Student: The target is a DUF2513 domain-containing protein from Ignavibacteriota: MKRDYDLIRFILIDVEADVDEWSDAVNQQAKAEYDVINGHVELLVDHGELKYPTDNKGQYDVLIDGTWIPSLCKLTMEGHDLLGNIRNPSIFKKIKQKVENIGGQVSLEIFKTVAAETFKSAVGIS

The starting binder is this nanobody, numbered sequentially along its chain: QVQLQESGGGLVQAGGSLRLSCAASGSIEGIEYTTWYRQAPGKQREWVATMYKSGSKVYASSVEGRFTLSRDNAKNTVYLQMNSLKPEDTAVYYCNLKARKQDYWGQGTQVTVSS

Predicted complex (target, then binder):
């Protein structure tokens, strides 16, 4: 699955807002393809930016059709830190430009590093 | 009993600017976010930008860098500053306020950008 960092930003903002349904920002970015949204949510949960309840077998408590429920997603500390670095649209644009210069498809860890460094530079912290 | 009123639309030349306002009257509990949509003749309504209660702002790619959200909490008003307007921005602009129990819609304001 190709990682869409615009979609990741929109998902994190929706989770912070505790939405009952994914916003039009999320749905439009994913072109209403639910497997794209669900895949990005799973990536964030597996990587530790989000947490999500599991059933008694240790499997994620998703709907039968594989749908992740937005109101059951919660930001972890790592999720809050990432969102803090990418929330501002102007800073996020700079982060995307740097990622494009590296080759456009970087791991979430590299993305988080670029985001943190870009945020520090934008607010004048060395 | 909540009412939304858009204003600030009009006719402007390409490259110009307009500021749209979405003013809410009445008492609203559980506000999640306020969204601007637009609809050109013969086209489907499209998402433009969303202002979250937290102050987070998200923009459609077609307007990012040109449009800016802001708000005045004392006036219960969300603003859409539209700069560098293009003829393809011509549309009726609607605001929608999403609350936990229901959505609220304004009547729309016409924006026309001439070349």
């Amino acid at each position: 699955m190709k990682r869409d960092y615009d979609l990741i930003r929109f998902i994190l903002i929706d989770v912070e807002a505790d939405v009952d349904e994914w916003s039009d920002a999320v749905n439009q970015q994913a072109k209403a393809e639910y497997d794209v949204i669900n895949g990005h949510v799973e990536l964030l949960v597996d990587h530790g930016e989000l947490k999500y309840p599991t059933d008694n077998k240790g499997q994620y408590d998703v709907l039968i059709d594989g749908t992740w429920i937005p109101s059951l997603c919660k930001l972890t500390m790592e999720g809050h830190d990432l969102l803090g670095n990418i929330r501002n649209p102007s800073i996020f644009k700079k982060i995307k430009q740097k990622v494009e210069n590296i080759g456009g498809q970087v791991s979430l860890e590299i993305f988080k590093t670029v985001a943190a460094e870009t945020f520090k530079s934008a607010v004048g912290i060395s | 009993q909540v009412q939304l009123q858009e204003s600030g639309g009009g006719l402007v030349q390409a490259g110009g600017s307009l500021r749209l306002s979405c003013a809410a009257s009445g008492s609203i509990e559980g506000i999640e976010y306020t969204t601007w949509y637009r609809q050109a003749p013969g086209k489907q309504r499209e998402w433009v930008a969303t202002m979250y209660k937290s102050g987070s702002k998200v923009y459609a790619s077609s307007v990012e860098g040109r449009f800016t959200l802001s708000r005045d909490n004392a006036k219960n008003t969300v603003y859409l500053q539209m700069n560098s307007l293009k003829p393809e921005d011509t549309a009726v602009y609607y605001c929608n306020l999403k609350a936990r129990k229901q959505d609220y819609w304004g009547q729309g304001t016409q924006v026309t950008v001439s070349s």

Tutor: All structures and outcomes here are computed predictions, untested by experiment.

Student: What's the likely effect of K101G?

Tutor: Likely no real change, so the starting design remains the parent, the best design so far. Neither lysine nor glycine at this CDR3 position keeps a steady hold on the target, which suggests the side chain is dispensable.

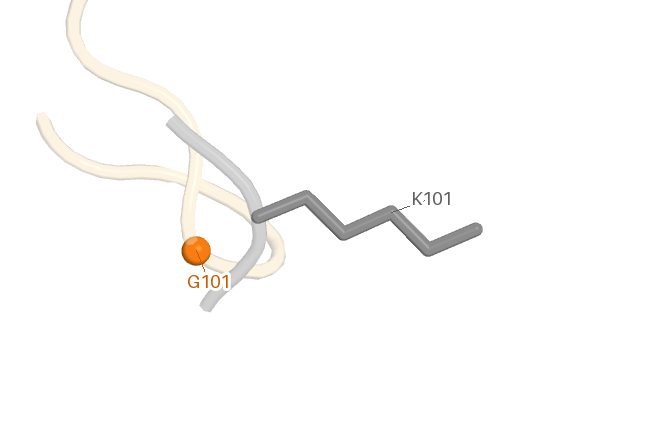
K101G is shown with the old side chain gray and the new residue orange; target residues, blue in close-ups, are too distant to appear. Only one of the repeated predictions is pictured each time, with dashes for its possible hydrogen bonds; the discussion ignores those that don't recur across predictions.

Student: Would the binder bind better or worse after Y59K?

Tutor: Far worse, by prediction. In CDR2, Y59 rests against the target's P89, while the lysine variant has no reliable placement. Aromatic rings pair well with proline, and a flexible, charged chain is probably a poor substitute.

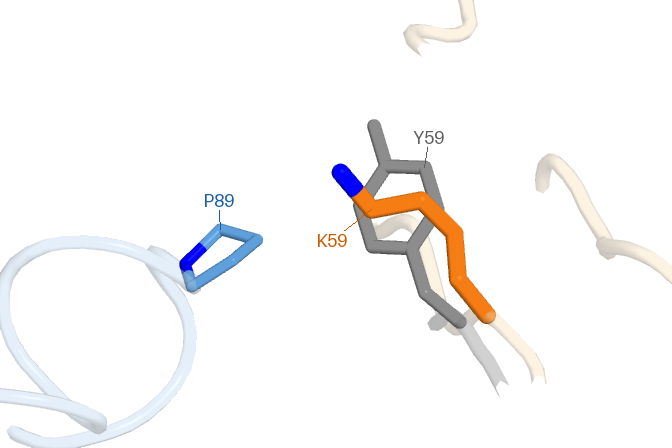
Y59K is shown with the target's P89.

Student: Suppose I claim the variant with S54I and S56D binds better than the parent. Agree or disagree?

Tutor: Disagree; it is predicted to bind far worse. In the parent's CDR2, S54 only grazes the target's E16 and R87, while S56 touches target I13 and R87 and hydrogen-bonds to that arginine. The variant cannot be placed with confidence, and either mutation could be responsible.

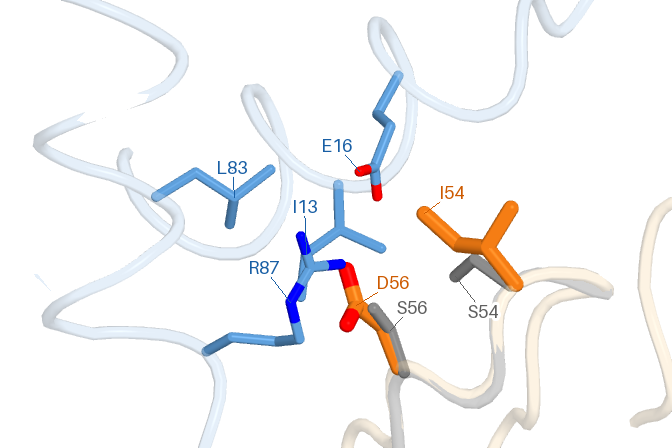
S54I and S56D are laid onto the parent's pose beside target I13, E16, L83 and R87.

Student: Do S56Y and R100Y together compromise binding?

Tutor: Yes, severely, in the prediction. The parent's R100, in CDR3, has no steady partner, whereas S56 fits against target I13 and R87. The variant's position is uncertain. A bulky ring might crowd the serine's site, though the pair doesn't isolate that effect.

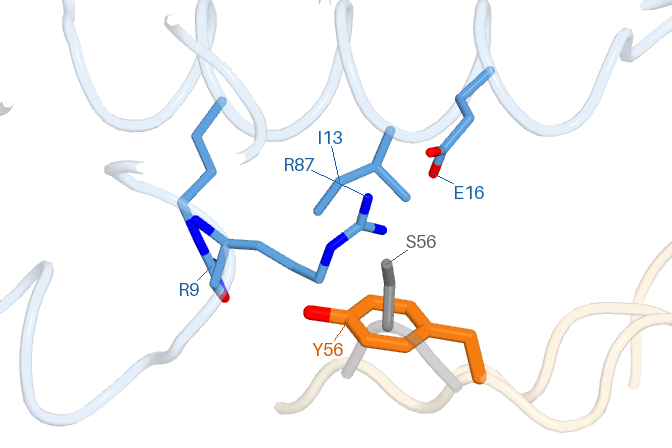
S56Y is shown with target R9, I13, E16 and R87.

Student: Tell me whether Y33D with Y52S leaves binding better or worse.

Tutor: Much worse, as modelled, with no dependable bound arrangement. Y33 in CDR1 leans on the target's S23. Y52 in CDR2 lies against target I13 and A17 and hydrogen-bonds to D14 and S23. Two short replacements probably give up that packing, and aspartate adds negative charge near an acidic surface.

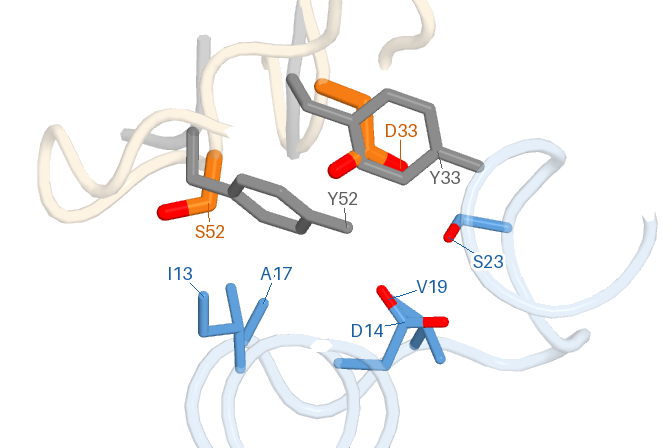
Y33D and Y52S are laid onto the parent's pose beside target I13, D14, A17, V19 and S23.

Student: What's the likely effect of Y52E with K57Q?

Tutor: Likely a large loss, and the binder has no clear placement. K57 in CDR2 bonds to the target's R9 through its backbone, which glutamine could also do. I therefore suspect Y52E, which removes the ring and puts an acid near target D14, but the mutations aren't separated.

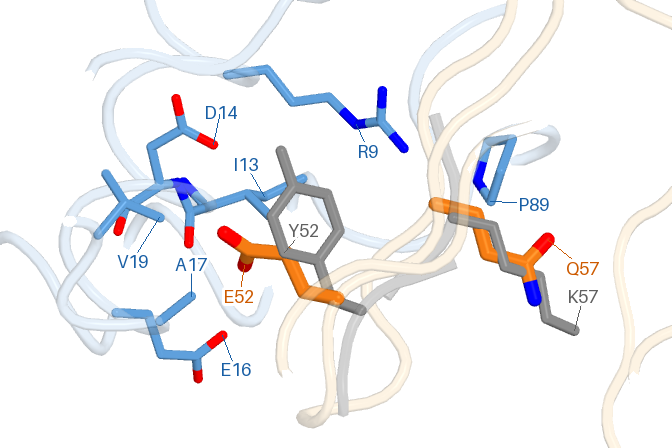
Y52E and K57Q are laid onto the parent's pose near target R9, I13, D14, A17 and P89.

Student: Would the binder bind better or worse after E32M and R100K?

Tutor: Better, by prediction, and this becomes the parent. In CDR1, E32 only brushes the target's D18 and V19, whereas M32 settles against V19. In CDR3, K100 forms salt bridges with target D18 and D20 and a hydrogen bond to D18's backbone, where R100 has no lasting contact.

Both changes suit a loop with a hydrophobic residue between acids: one swaps a negative charge for a nonpolar chain, and the other engages the acids. Neither can take the credit alone.

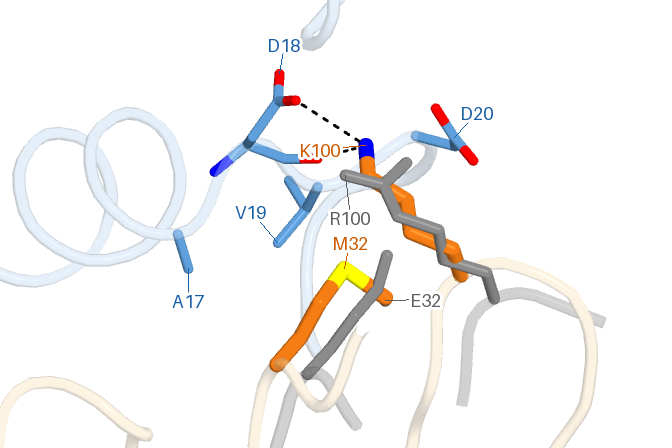
E32M and R100K are shown with target A17, D18, V19 and D20.

Student: My claim is that K57P improves on this new parent. Agree or disagree?

Tutor: Disagree; predicted binding is far worse. Proline keeps the backbone hydrogen bond to the target's R9 and adds contact with its P89, so the contacts don't explain the loss. Proline's restricted backbone might strain CDR2.

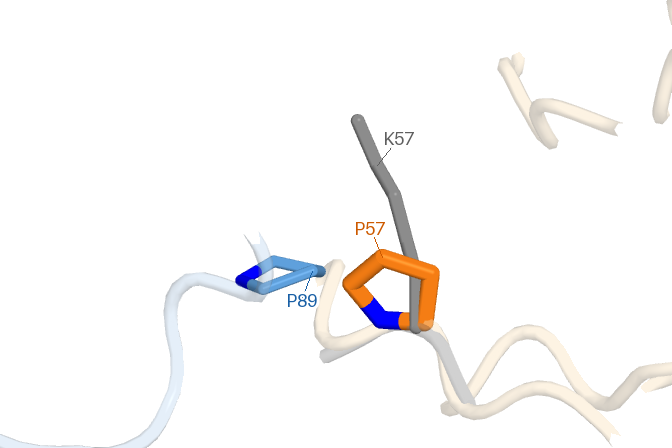
K57P is shown with the target's P89.

Student: Does Y52M with S56Y compromise binding?

Tutor: Yes, heavily, as computed, and no trustworthy complex emerges. Methionine cannot reproduce Y52's hydrogen bonds to target D14 and S23, and tyrosine may be too large for S56's place beside target I13 and R87. Either or both could matter.

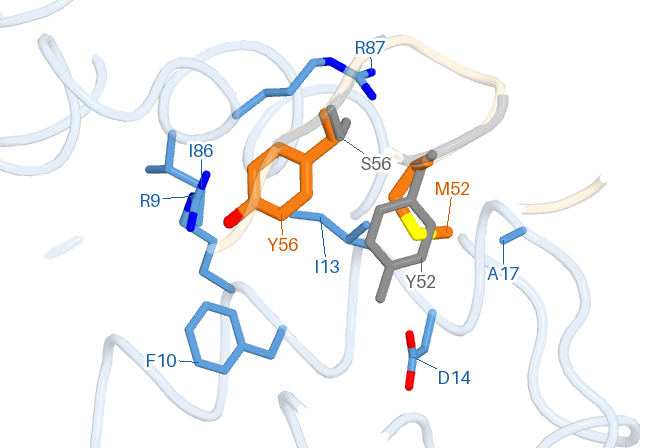
Y52M and S56Y are laid onto the parent's pose near target I13, D14, A17 and R87.

Student: Tell me whether Y33V with Y52F leaves binding better or worse.

Tutor: Far worse is the prediction, with the binder's placement unresolved. Phenylalanine keeps Y52's ring but lacks the hydroxyl for bonding to target D14 and S23. Valine also shortens the binder's reach from position 33 toward that serine, so we can't blame the hydroxyl alone.

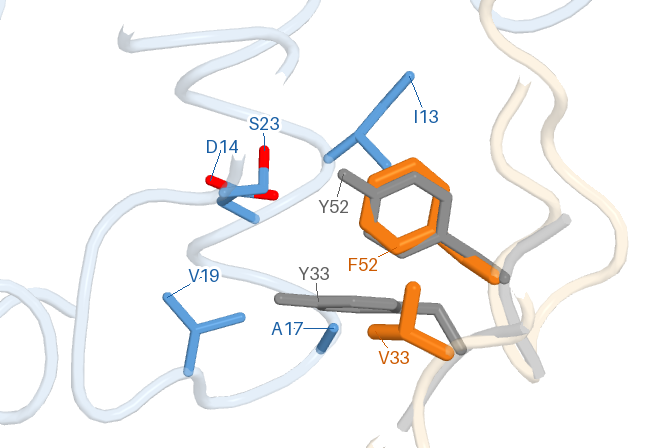
Y33V and Y52F are laid onto the parent's pose beside target I13, D14, A17, V19 and S23.

Student: What's the likely effect of Y33I alone?

Tutor: Likely a large loss. Y33's contact with the target's S23 looks modest, yet isoleucine leaves no convincing bound arrangement even with Y52 intact. Hydrophobicity alone seems insufficient here; tyrosine's flat shape, reach or hydroxyl may be needed.

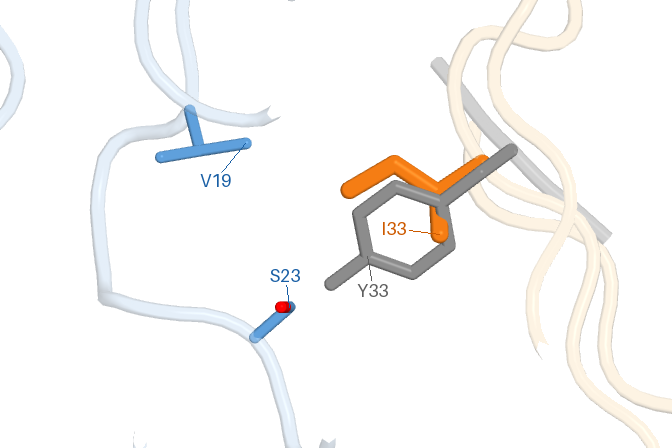
Y33I is laid onto the parent's pose beside target V19 and S23.

Student: Would the binder bind better or worse after S56D alone?

Tutor: Better, as modelled, and it is carried forward. Aspartate keeps serine's contact with target I13 and turns the hydrogen bond with R87 into a salt bridge. That apparently outweighs the like charge of nearby target E16, and the loss of K57's bond to target R9 and Y59's contact with target P89.

The earlier loss with this mutation may therefore come from its companion S54I, although the parent also differs.

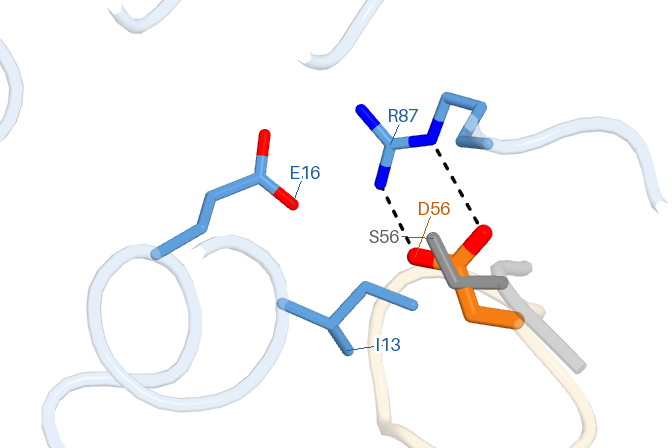
S56D is shown with target I13, E16 and R87.

Student: I claim that reverting with K100R gives a better binder than the parent. Agree or disagree?

Tutor: Disagree; it is expected to bind worse, so the parent keeps lysine. Here K100 has a salt bridge to the target's D18 and a hydrogen bond to its backbone. Arginine keeps these and adds a bridge to target D20, while the binder's K57 regains its bond to target R9. Those gains leave the decline unexplained.

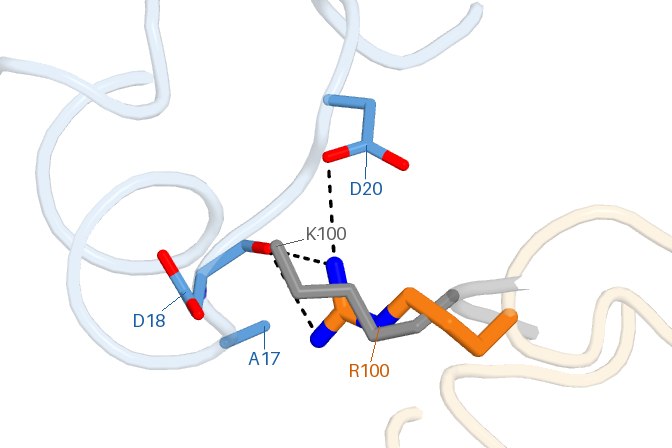
K100R is shown with target A17, D18 and D20.

Student: Does Y33E with Y52F compromise binding?

Tutor: Yes, the predicted loss is large, and the variant has no settled position. In this parent Y33 lies against the target's V19, a poor partner for glutamate, especially with acids on either side. Y52F again removes the hydroxyl suited to target D14 and S23. Both plausibly contribute.

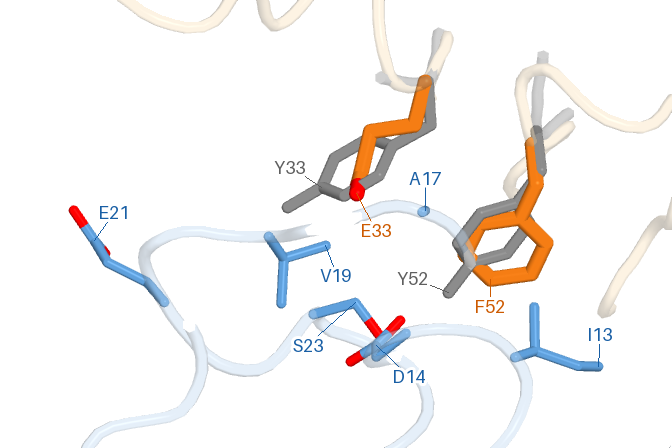
Y33E and Y52F are laid onto the parent's pose near target I13, D14, V19, E21 and S23.

Student: Tell me whether K57E with K100R leaves binding better or worse.

Tutor: Better, by prediction, and both enter the parent. K57 only skims the target's R9, whereas E57 makes a backbone hydrogen bond to it. R100 holds target D18 just as lysine does. The binder's framework W47 regains contact with target F10 and a backbone hydrogen bond to Q28, and binder Y59 returns to target P89. Meanwhile, binder Y33 and V58 lose touch with target V19 and A25, respectively.

Since K100R alone hurts the same parent, K57E probably drives the gain. An acid may suit the surroundings of target R9 better than lysine does, although no salt bridge appears.

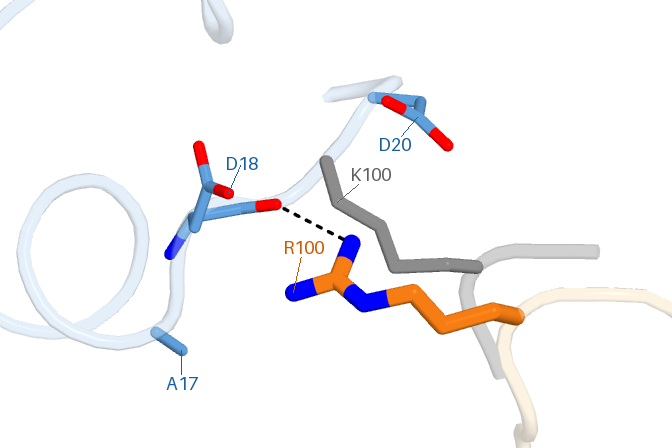
K100R is shown beside target A17, D18 and D20.

Student: What's the likely effect of D56Q with V58L?

Tutor: Likely a large loss. Q56 still touches target I13 but trades the salt bridge with R87 for hydrogen bonds. In CDR2, V58 sits against target F10, and leucine reaches I13 as well. Binder Y33 regains target V19, but W47 loses its contact with target F10 and its bond to Q28, and binder E57 loses its bond to target R9. The missing charge, a leucine that shifts the fit, or both could be responsible.

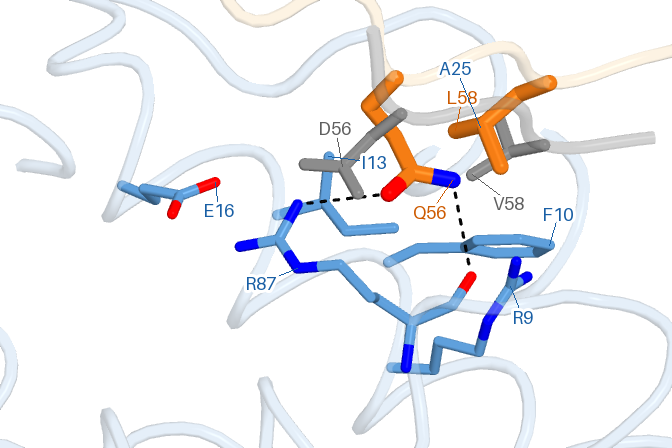
D56Q and V58L are shown with target R9, F10, I13, E16, A25 and R87.

Student: Would the binder bind better or worse after Y52R?

Tutor: Far worse, as computed, without a credible placement. Arginine might seem a good partner for the target's D14, but it probably cannot match tyrosine's fit against target I13 and A17 while also bonding to D14 and S23.

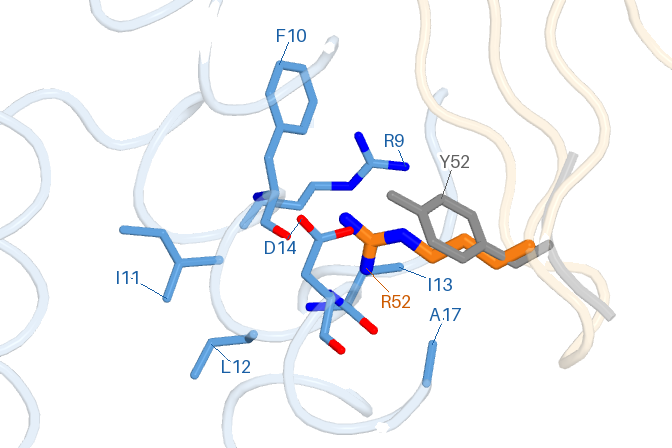
Y52R is laid onto the parent's pose near target R9, F10, I13, D14 and A17.

Student: I claim V58I binds better than the parent. Agree or disagree?

Tutor: Disagree; it is predicted to bind far worse. Isoleucine keeps valine's contact with target F10 and also reaches A25, so the contacts give no clear reason. Together with the leucine variant, it suggests there is little room for a larger side chain.

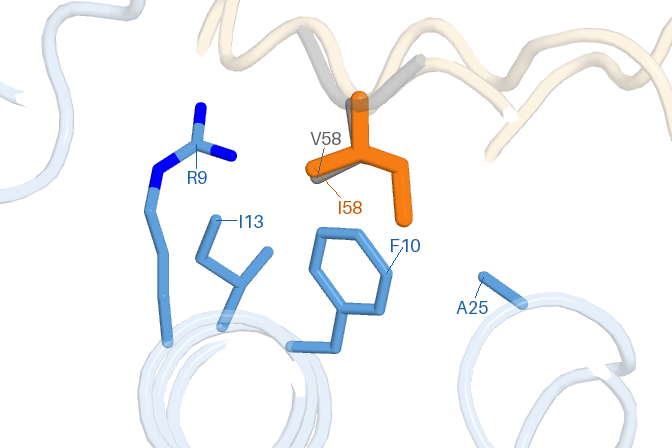
V58I is shown with target R9, F10, I13 and A25.

Student: Which design is best overall?

Tutor: The one carrying E32M, S56D and K57E, with position 100 back at its original arginine. It has a confidently modelled interface and is predicted to bind far better than the start: QVQLQESGGGLVQAGGSLRLSCAASGSIEGIMYTTWYRQAPGKQREWVATMYKSGDEVYASSVEGRFTLSRDNAKNTVYLQMNSLKPEDTAVYYCNLKARKQDYWGQGTQVTVSS

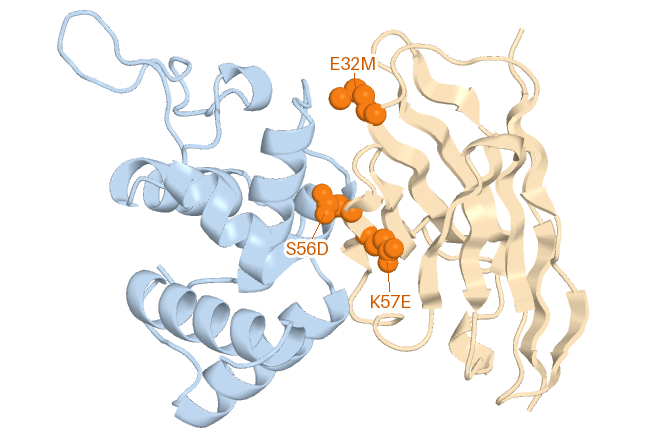
The final complex shows the target in pale blue and the binder in pale orange, with side chains that differ from the start as orange spheres.

Student: What does this target want from a binder?

Tutor: The predictions favor tyrosines at binder positions 33, 52 and 59, each of which suffers badly from a single substitution. Y52 combines packing on target I13 and A17 with hydrogen bonds to D14 and S23. Y33 meets target S23, and Y59 meets target P89. A compact valine at 58 suits target F10. The framework's Y37 bonds to target D24, and W47 spans target F10, D24, A25 and Q28, though no variant tests either.

Around that core, they favor matching the local chemistry: aspartate at 56 for target R87, glutamate at 57 near target R9, and probably methionine at 32 for target V19. A positive side chain at 100 pairs with target D18, while 101 tolerates losing its side chain.

They argue against replacing those tyrosines, enlarging 58, putting proline at 57 and, less certainly, adding bulk at 54 or 56. Extra contacts alone don't ensure better predicted binding.